Student: The target is a carrier domain-containing protein from Bacillales.

Target sequence: MCKHLAHGGTPMEKENEVYETLLQLFSEYVNESGELTEYIDSLTFIKSVVKVEKEFGIEFDDDMLHLENFQDMKTLAGYIQQKMDAKTA

Starting binder: SHAIRRFVVALYRRFMKAGLSDQSIDRIGARLQDRIMSSGRPLDEDFKREVWNEAERLVPAGEREDAANN

The predicted pose of the binder on its target:
Amino acid sequence: MCKHLAHGGTPMEKENEVYETLLQLFSEYVNESGELTEYIDSLTFIKSVVKVEKEFGIEFDDDMLHLENFQDMKTLAGYIQQKMDAKTA
Amino acid sequence: SHAIRRFVVALYRRFMKAGLSDQSIDRIGARLQDRIMSSGRPLDEDFKREVWNEAERLVPAGEREDAANN
């Protein structure tokens, strides 16, 4: 054991991978800080939500299916990670 | 509005799970969403069933799977 700094897959490392994927999926609509700044129409929004669900193997709760809940990709990544963790229980 | 959004999400979930192309999903989804929004009907179980049946008929023959479940 040459270096004992192994953290065993930290939640922040997993969540960051989720965040980077969200930036790709919403790349036309977010700024450099991962905030939704561009208009997204309802059809495109719904398709993007379902693509996220398929990508991470989760289903958003019904109350999350509003554009106001997709304003910040960092916050969204936390929600997705929480849903992924609950699914593996 | 919430009920409509939820139903349209369910339609898209099924299409993606069935492996439909993005082009087919976009075309069918837009048409069904327009039907729901322009109908003026409440989204009750009968209307949902009508929309599901139309969705199945709109799937291209080359992408259609057998309707038999299980």

Tutor: All structures here, and all judgments of stronger, weaker or unchanged binding, are computed rather than measured.

Student: Does A30->T in the binder help or hurt?

Tutor: Neither, by prediction, so the parent stays. On binder helix 2, alanine only grazes the target's L43, and threonine only grazes L43 and K47, probably too lightly to matter.

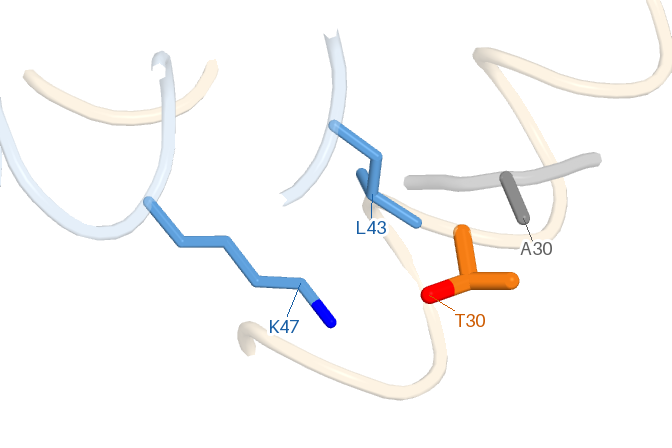
A30->T beside target L43 and K47, with the old side chain gray, the new one orange and target residues blue. The close-ups each come from a single predicted structure, whose polar contacts are dashed; the text counts only contacts that most of the models share.

Student: If you tried R6->W, what would you anticipate?

Tutor: A decline in predicted binding. R6, on helix 1, lies against the target's D62 and forms a salt bridge with it. Tryptophan is bulky and uncharged, but the mutant has no reliable modelled placement, so the cause is uncertain.

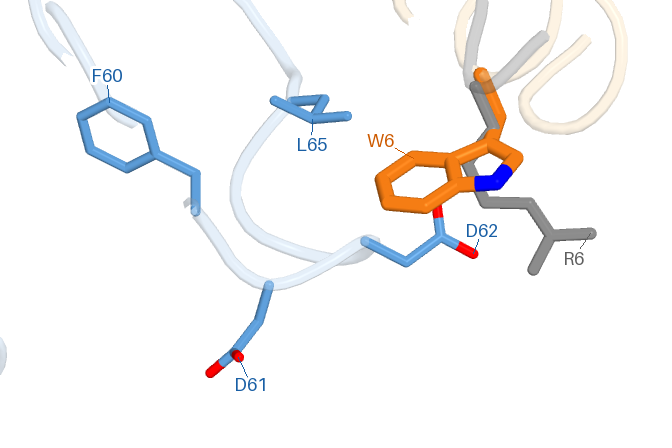
R6->W beside target F60, D61, D62 and L65.

Student: What is the expected outcome of Y12->S?

Tutor: Probably much diminished binding. Y12, on helix 1, rests against target L43, I46, K47 and V50. The mutant cannot be placed with confidence, but serine seems too small and polar to cover that largely hydrophobic patch.

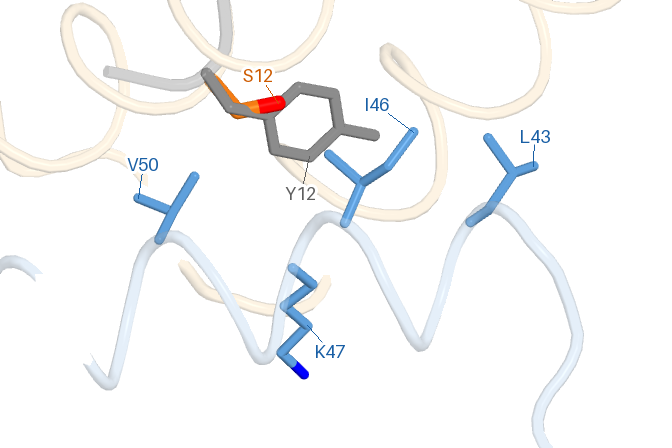
Y12->S beside target L43, I46, K47 and V50.

Student: Verdict on R13->F?

Tutor: Predicted to be highly detrimental. R13, on helix 1, touches target V50 and E59 and forms salt bridges with E53 and E59. Phenylalanine cannot pair with those acids, a likely cause, though how this mutant sits is unclear.

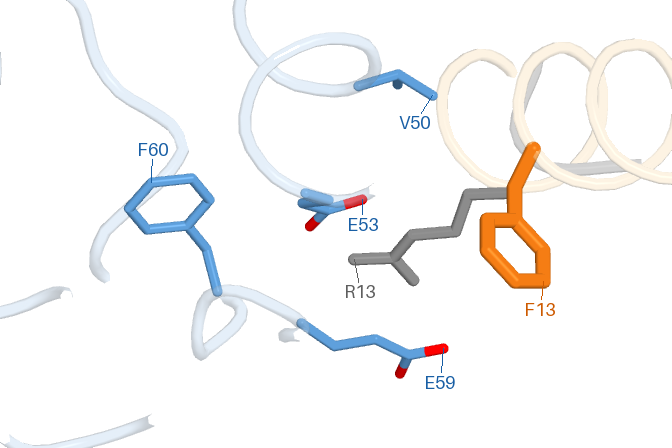
R13->F, laid onto the parent's pose, beside target V50, E53, E59 and F60.

Student: If we make R6->V, do we lose affinity?

Tutor: No, we gain predicted affinity, and this mutant becomes the parent. Valine still rests against target D62, without the salt bridge. A compact side chain may fit better here, though the contacts alone don't explain the gain.

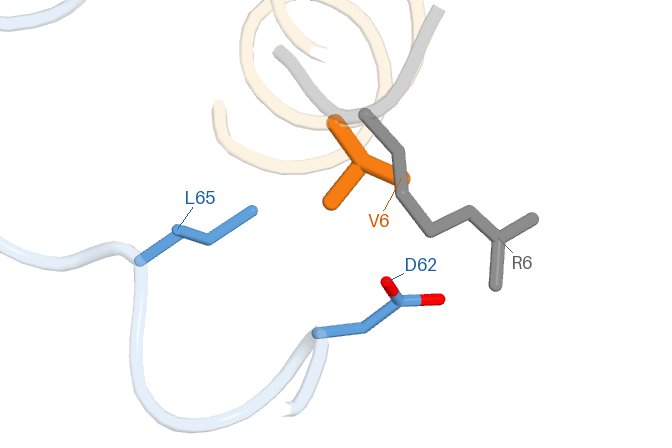
R6->V beside target D62 and L65.

Student: Is the V6->M mutant a stronger binder?

Tutor: No, it is modelled as weaker, so V6 stays. Methionine reaches target L65 as well as D62, but the binder's H2 loses its hydrogen bond and packing with target H66. The longer side chain may disturb its neighbour.

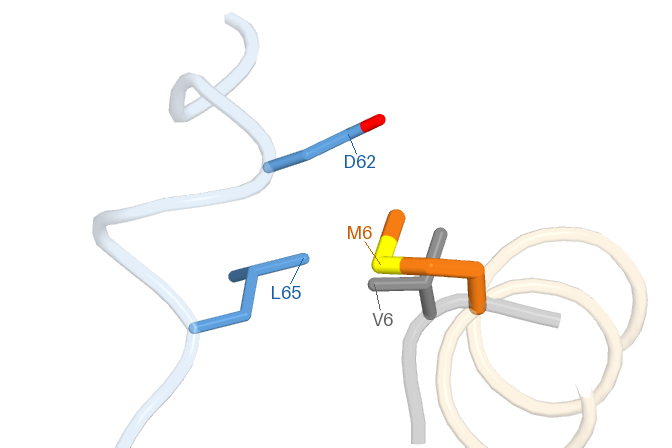
V6->M beside target D62 and L65.

Student: Does R13->N help or hurt?

Tutor: It hurts predicted binding badly. In this parent, arginine touches target V50 and E59, pairs with E53 and hydrogen-bonds to the F60 backbone. Asparagine manages only a hydrogen bond to E53, apparently lacking the reach and charge. Binder V9 gains target V49, while binder R5 stops packing against target L65.

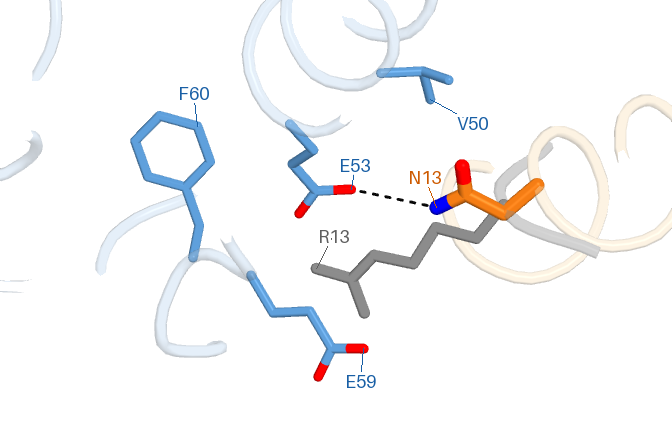
R13->N beside target V50, E53, E59 and F60.

Student: What would you anticipate from K17->A?

Tutor: A large predicted improvement, and the edit joins V6 in the parent. Neither residue at this helix 1 position contacts the target consistently, so contacts don't explain it. Alanine may stabilize the helix, or removing the charge may ease repulsion from target lysines.

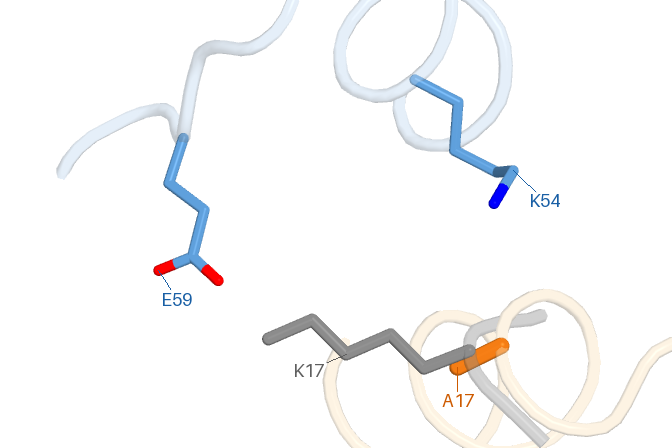
K17->A with target K54 and E59.

Student: What is the expected outcome of D22->E?

Tutor: Probably much diminished binding. D22, on helix 2, forms salt bridges with target K47 and K51, whereas glutamate keeps only K51. Binder M16 also loses K47, though binder R5 gains target F45. With the charge unchanged, the extra length presumably misplaces the carboxylate.

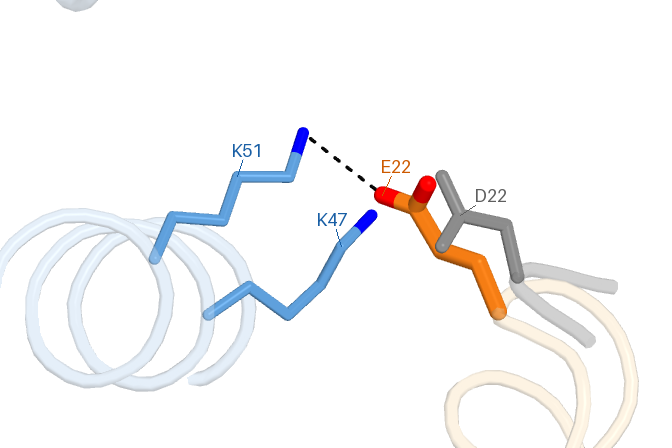
D22->E beside target K47 and K51.

Student: Verdict on R13->H?

Tutor: Highly detrimental, as computed. Histidine hydrogen-bonds to target E53 and touches E59, but lacks arginine's salt bridge and its V50 and F60 contacts. Binder Y12 and M16 also lose some packing. Gains elsewhere, including a salt bridge from binder D22 to target K54, seem unable to compensate.

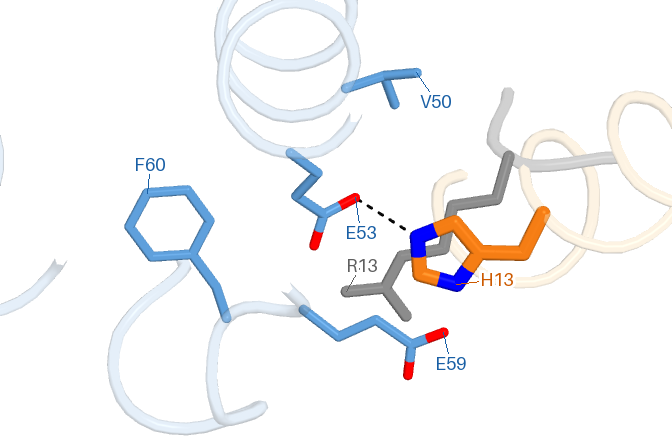
R13->H beside target V50, E53, E59 and F60.

Student: If we make V9->L, do we lose affinity?

Tutor: Yes, predicted affinity falls sharply. V9, on helix 1, sits against target I46 and L65. Leucine keeps both and adds V49, but binder M16 loses target K47. The space may already be filled, so that extra bulk shifts the helix.

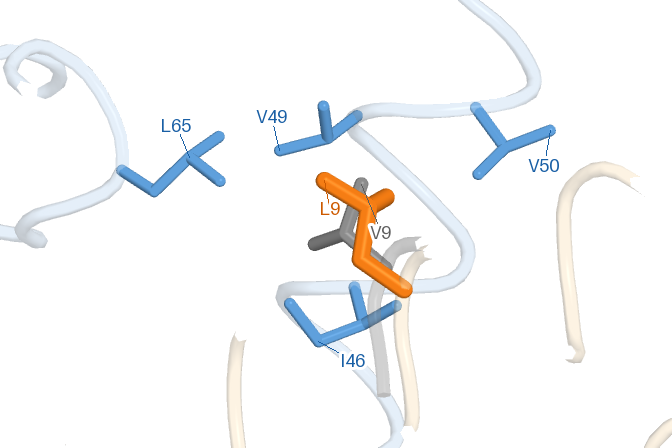
V9->L beside target I46, V49, V50 and L65.

Student: Is the R5->Y mutant a stronger binder?

Tutor: No, it is predicted to be far weaker. R5, on helix 1, lies along target I46 and L65 and hydrogen-bonds to the L65 backbone. Tyrosine instead bonds to S42 and touches S42, F45 and I46. Binder V6 and V9 gain contacts while Y12, R13 and M16 lose some, suggesting that the backbone bond helps align the helix.

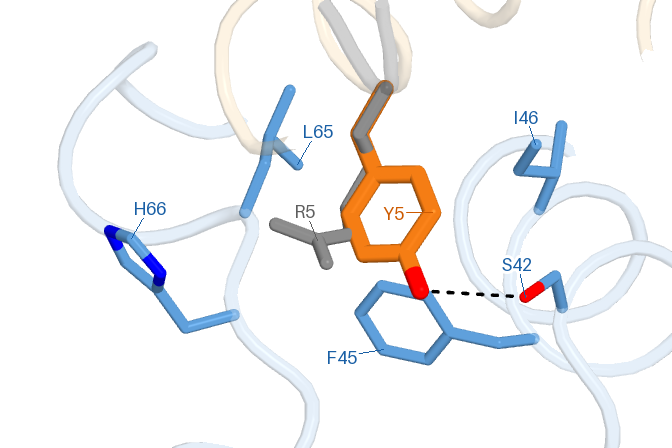
R5->Y beside target S42, F45, I46, L65 and H66.

Student: Does H2->L help or hurt?

Tutor: It hurts, by prediction. Near the start of helix 1, H2 hydrogen-bonds to target H66 and the D62 backbone. Leucine preserves the packing against H66, but its side chain can make neither bond, which probably explains the decline.

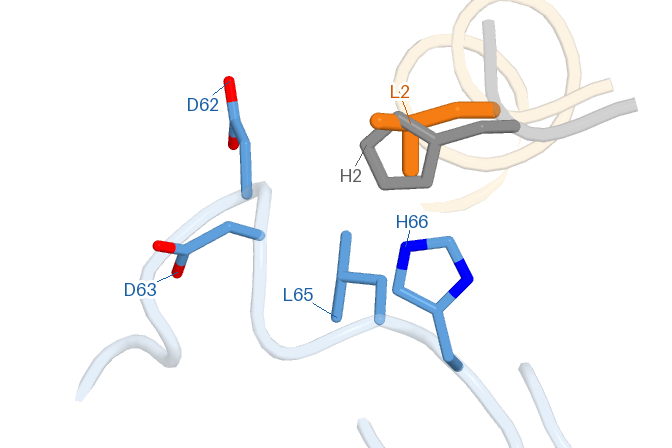
H2->L beside target D62, D63, L65 and H66.

Student: If you tried Y12->L, what would you anticipate?

Tutor: A steep decline in computed binding. Where tyrosine covers target L43, I46, K47 and V50, leucine merely brushes I46 and V50, and the contacts of binder R5, M16 and D26 shift. Hydrophobicity alone seems insufficient without the ring's breadth and reach.

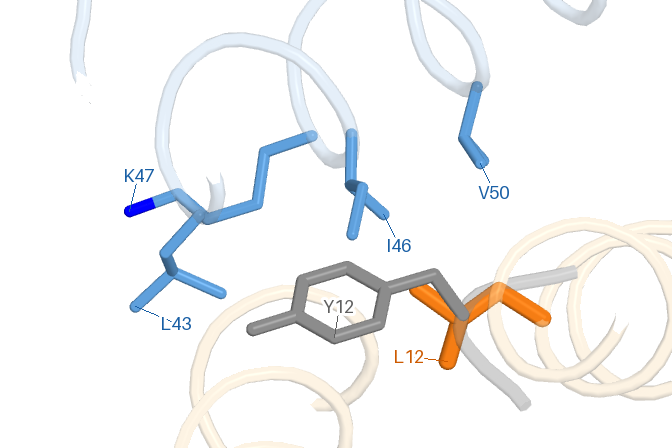
Y12->L beside target L43, I46, K47 and V50.

Student: What is the expected outcome of Q33->L?

Tutor: Probably diminished binding. Q33, on helix 2, hydrogen-bonds to target S42 and leans on L43. Leucine touches both without the bond. Binder R5 trades target L65 for F45, and binder Y12 and R13 lose some packing, so the amide may help position the binder.

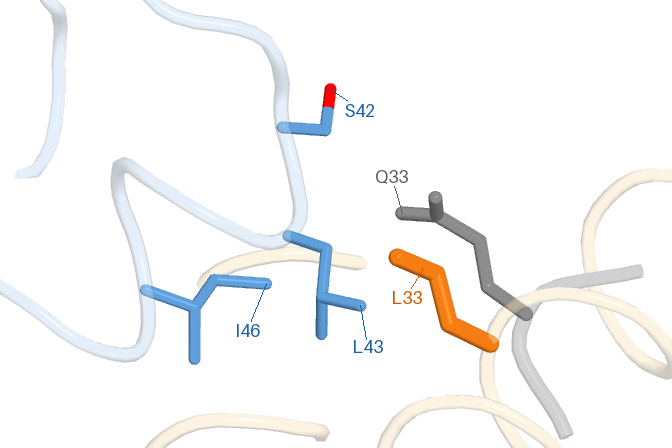
Q33->L beside target S42, L43 and I46.

Student: Verdict on M16->Q?

Tutor: Strongly detrimental in the predictions. M16, on helix 1, nestles against target K47, V50 and K51. Glutamine touches V50 and K54 instead, and binder D22 loses its salt bridge to K51. Methionine likely suits the valine and the lysines' hydrocarbon stems better than a polar amide does.

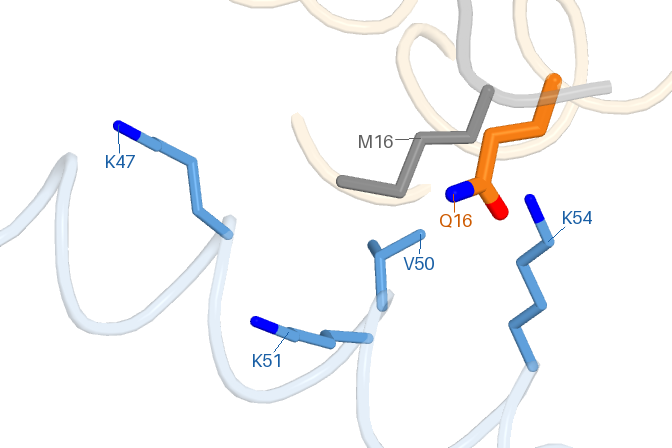
M16->Q beside target K47, V50, K51 and K54.

Student: If we make V8->M, do we lose affinity?

Tutor: No, predicted affinity rises, and the edit is kept. Both side chains reach from helix 1 to target I46. Binder R5 gains target F45, while binder Y12 loses target L43. Flexible methionine may fit around I46 more closely, but the contacts don't settle the reason.

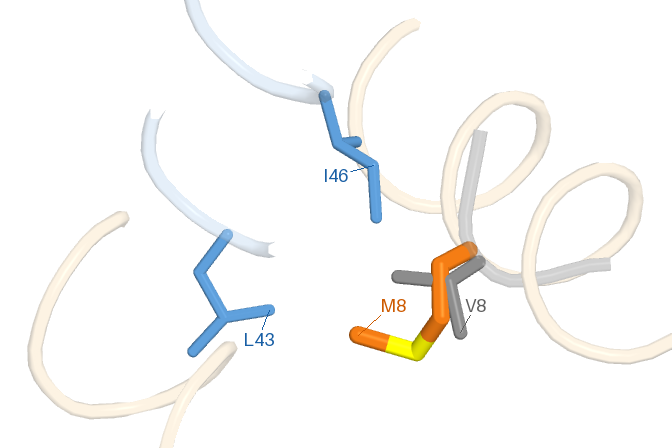
V8->M beside target L43 and I46.

Student: Which design comes out best overall?

Tutor: The one carrying R6->V, K17->A and V8->M. It is predicted to bind far better than the start, with a confidently modelled interface.

Its sequence: SHAIRVFMVALYRRFMAAGLSDQSIDRIGARLQDRIMSSGRPLDEDFKREVWNEAERLVPAGEREDAANN

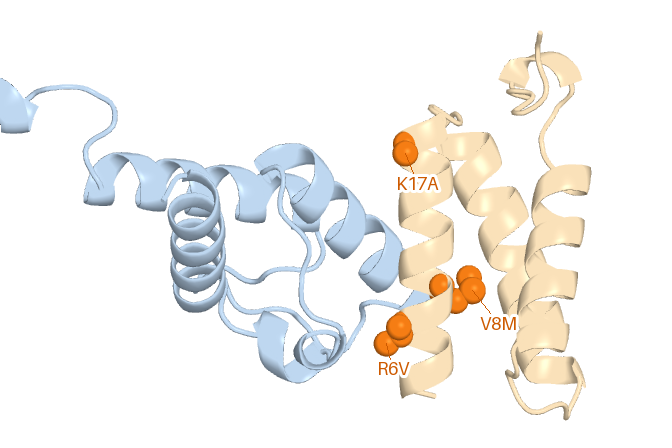
The final complex, with the target pale blue, the binder pale orange and side chains that differ from the start as orange spheres.

Student: What does this target want from a binder?

Tutor: The predictions favor a helix 1 face that covers the target's hydrophobic I46, V50 and L65, using methionines at binder positions 8 and 16, a compact valine at 9 and a broad tyrosine ring at 12.

Around that patch, they favor well-placed polar groups. Binder R13 supplies a long, positive side chain for target E53 and E59, and the short acid D22 pairs with target K47 and K51. Binder H2, R5 and Q33 hydrogen-bond to target H66, the L65 backbone and S42, respectively. Small residues do best at two other positions, valine at 6 and alanine at 17.

The predictions argue against replacing R13, shrinking Y12, lengthening V9 or D22, putting a polar amide at 16, using bulky residues at 6, or giving up those hydrogen bonds for packing. Touching more of the target does not by itself improve predicted binding.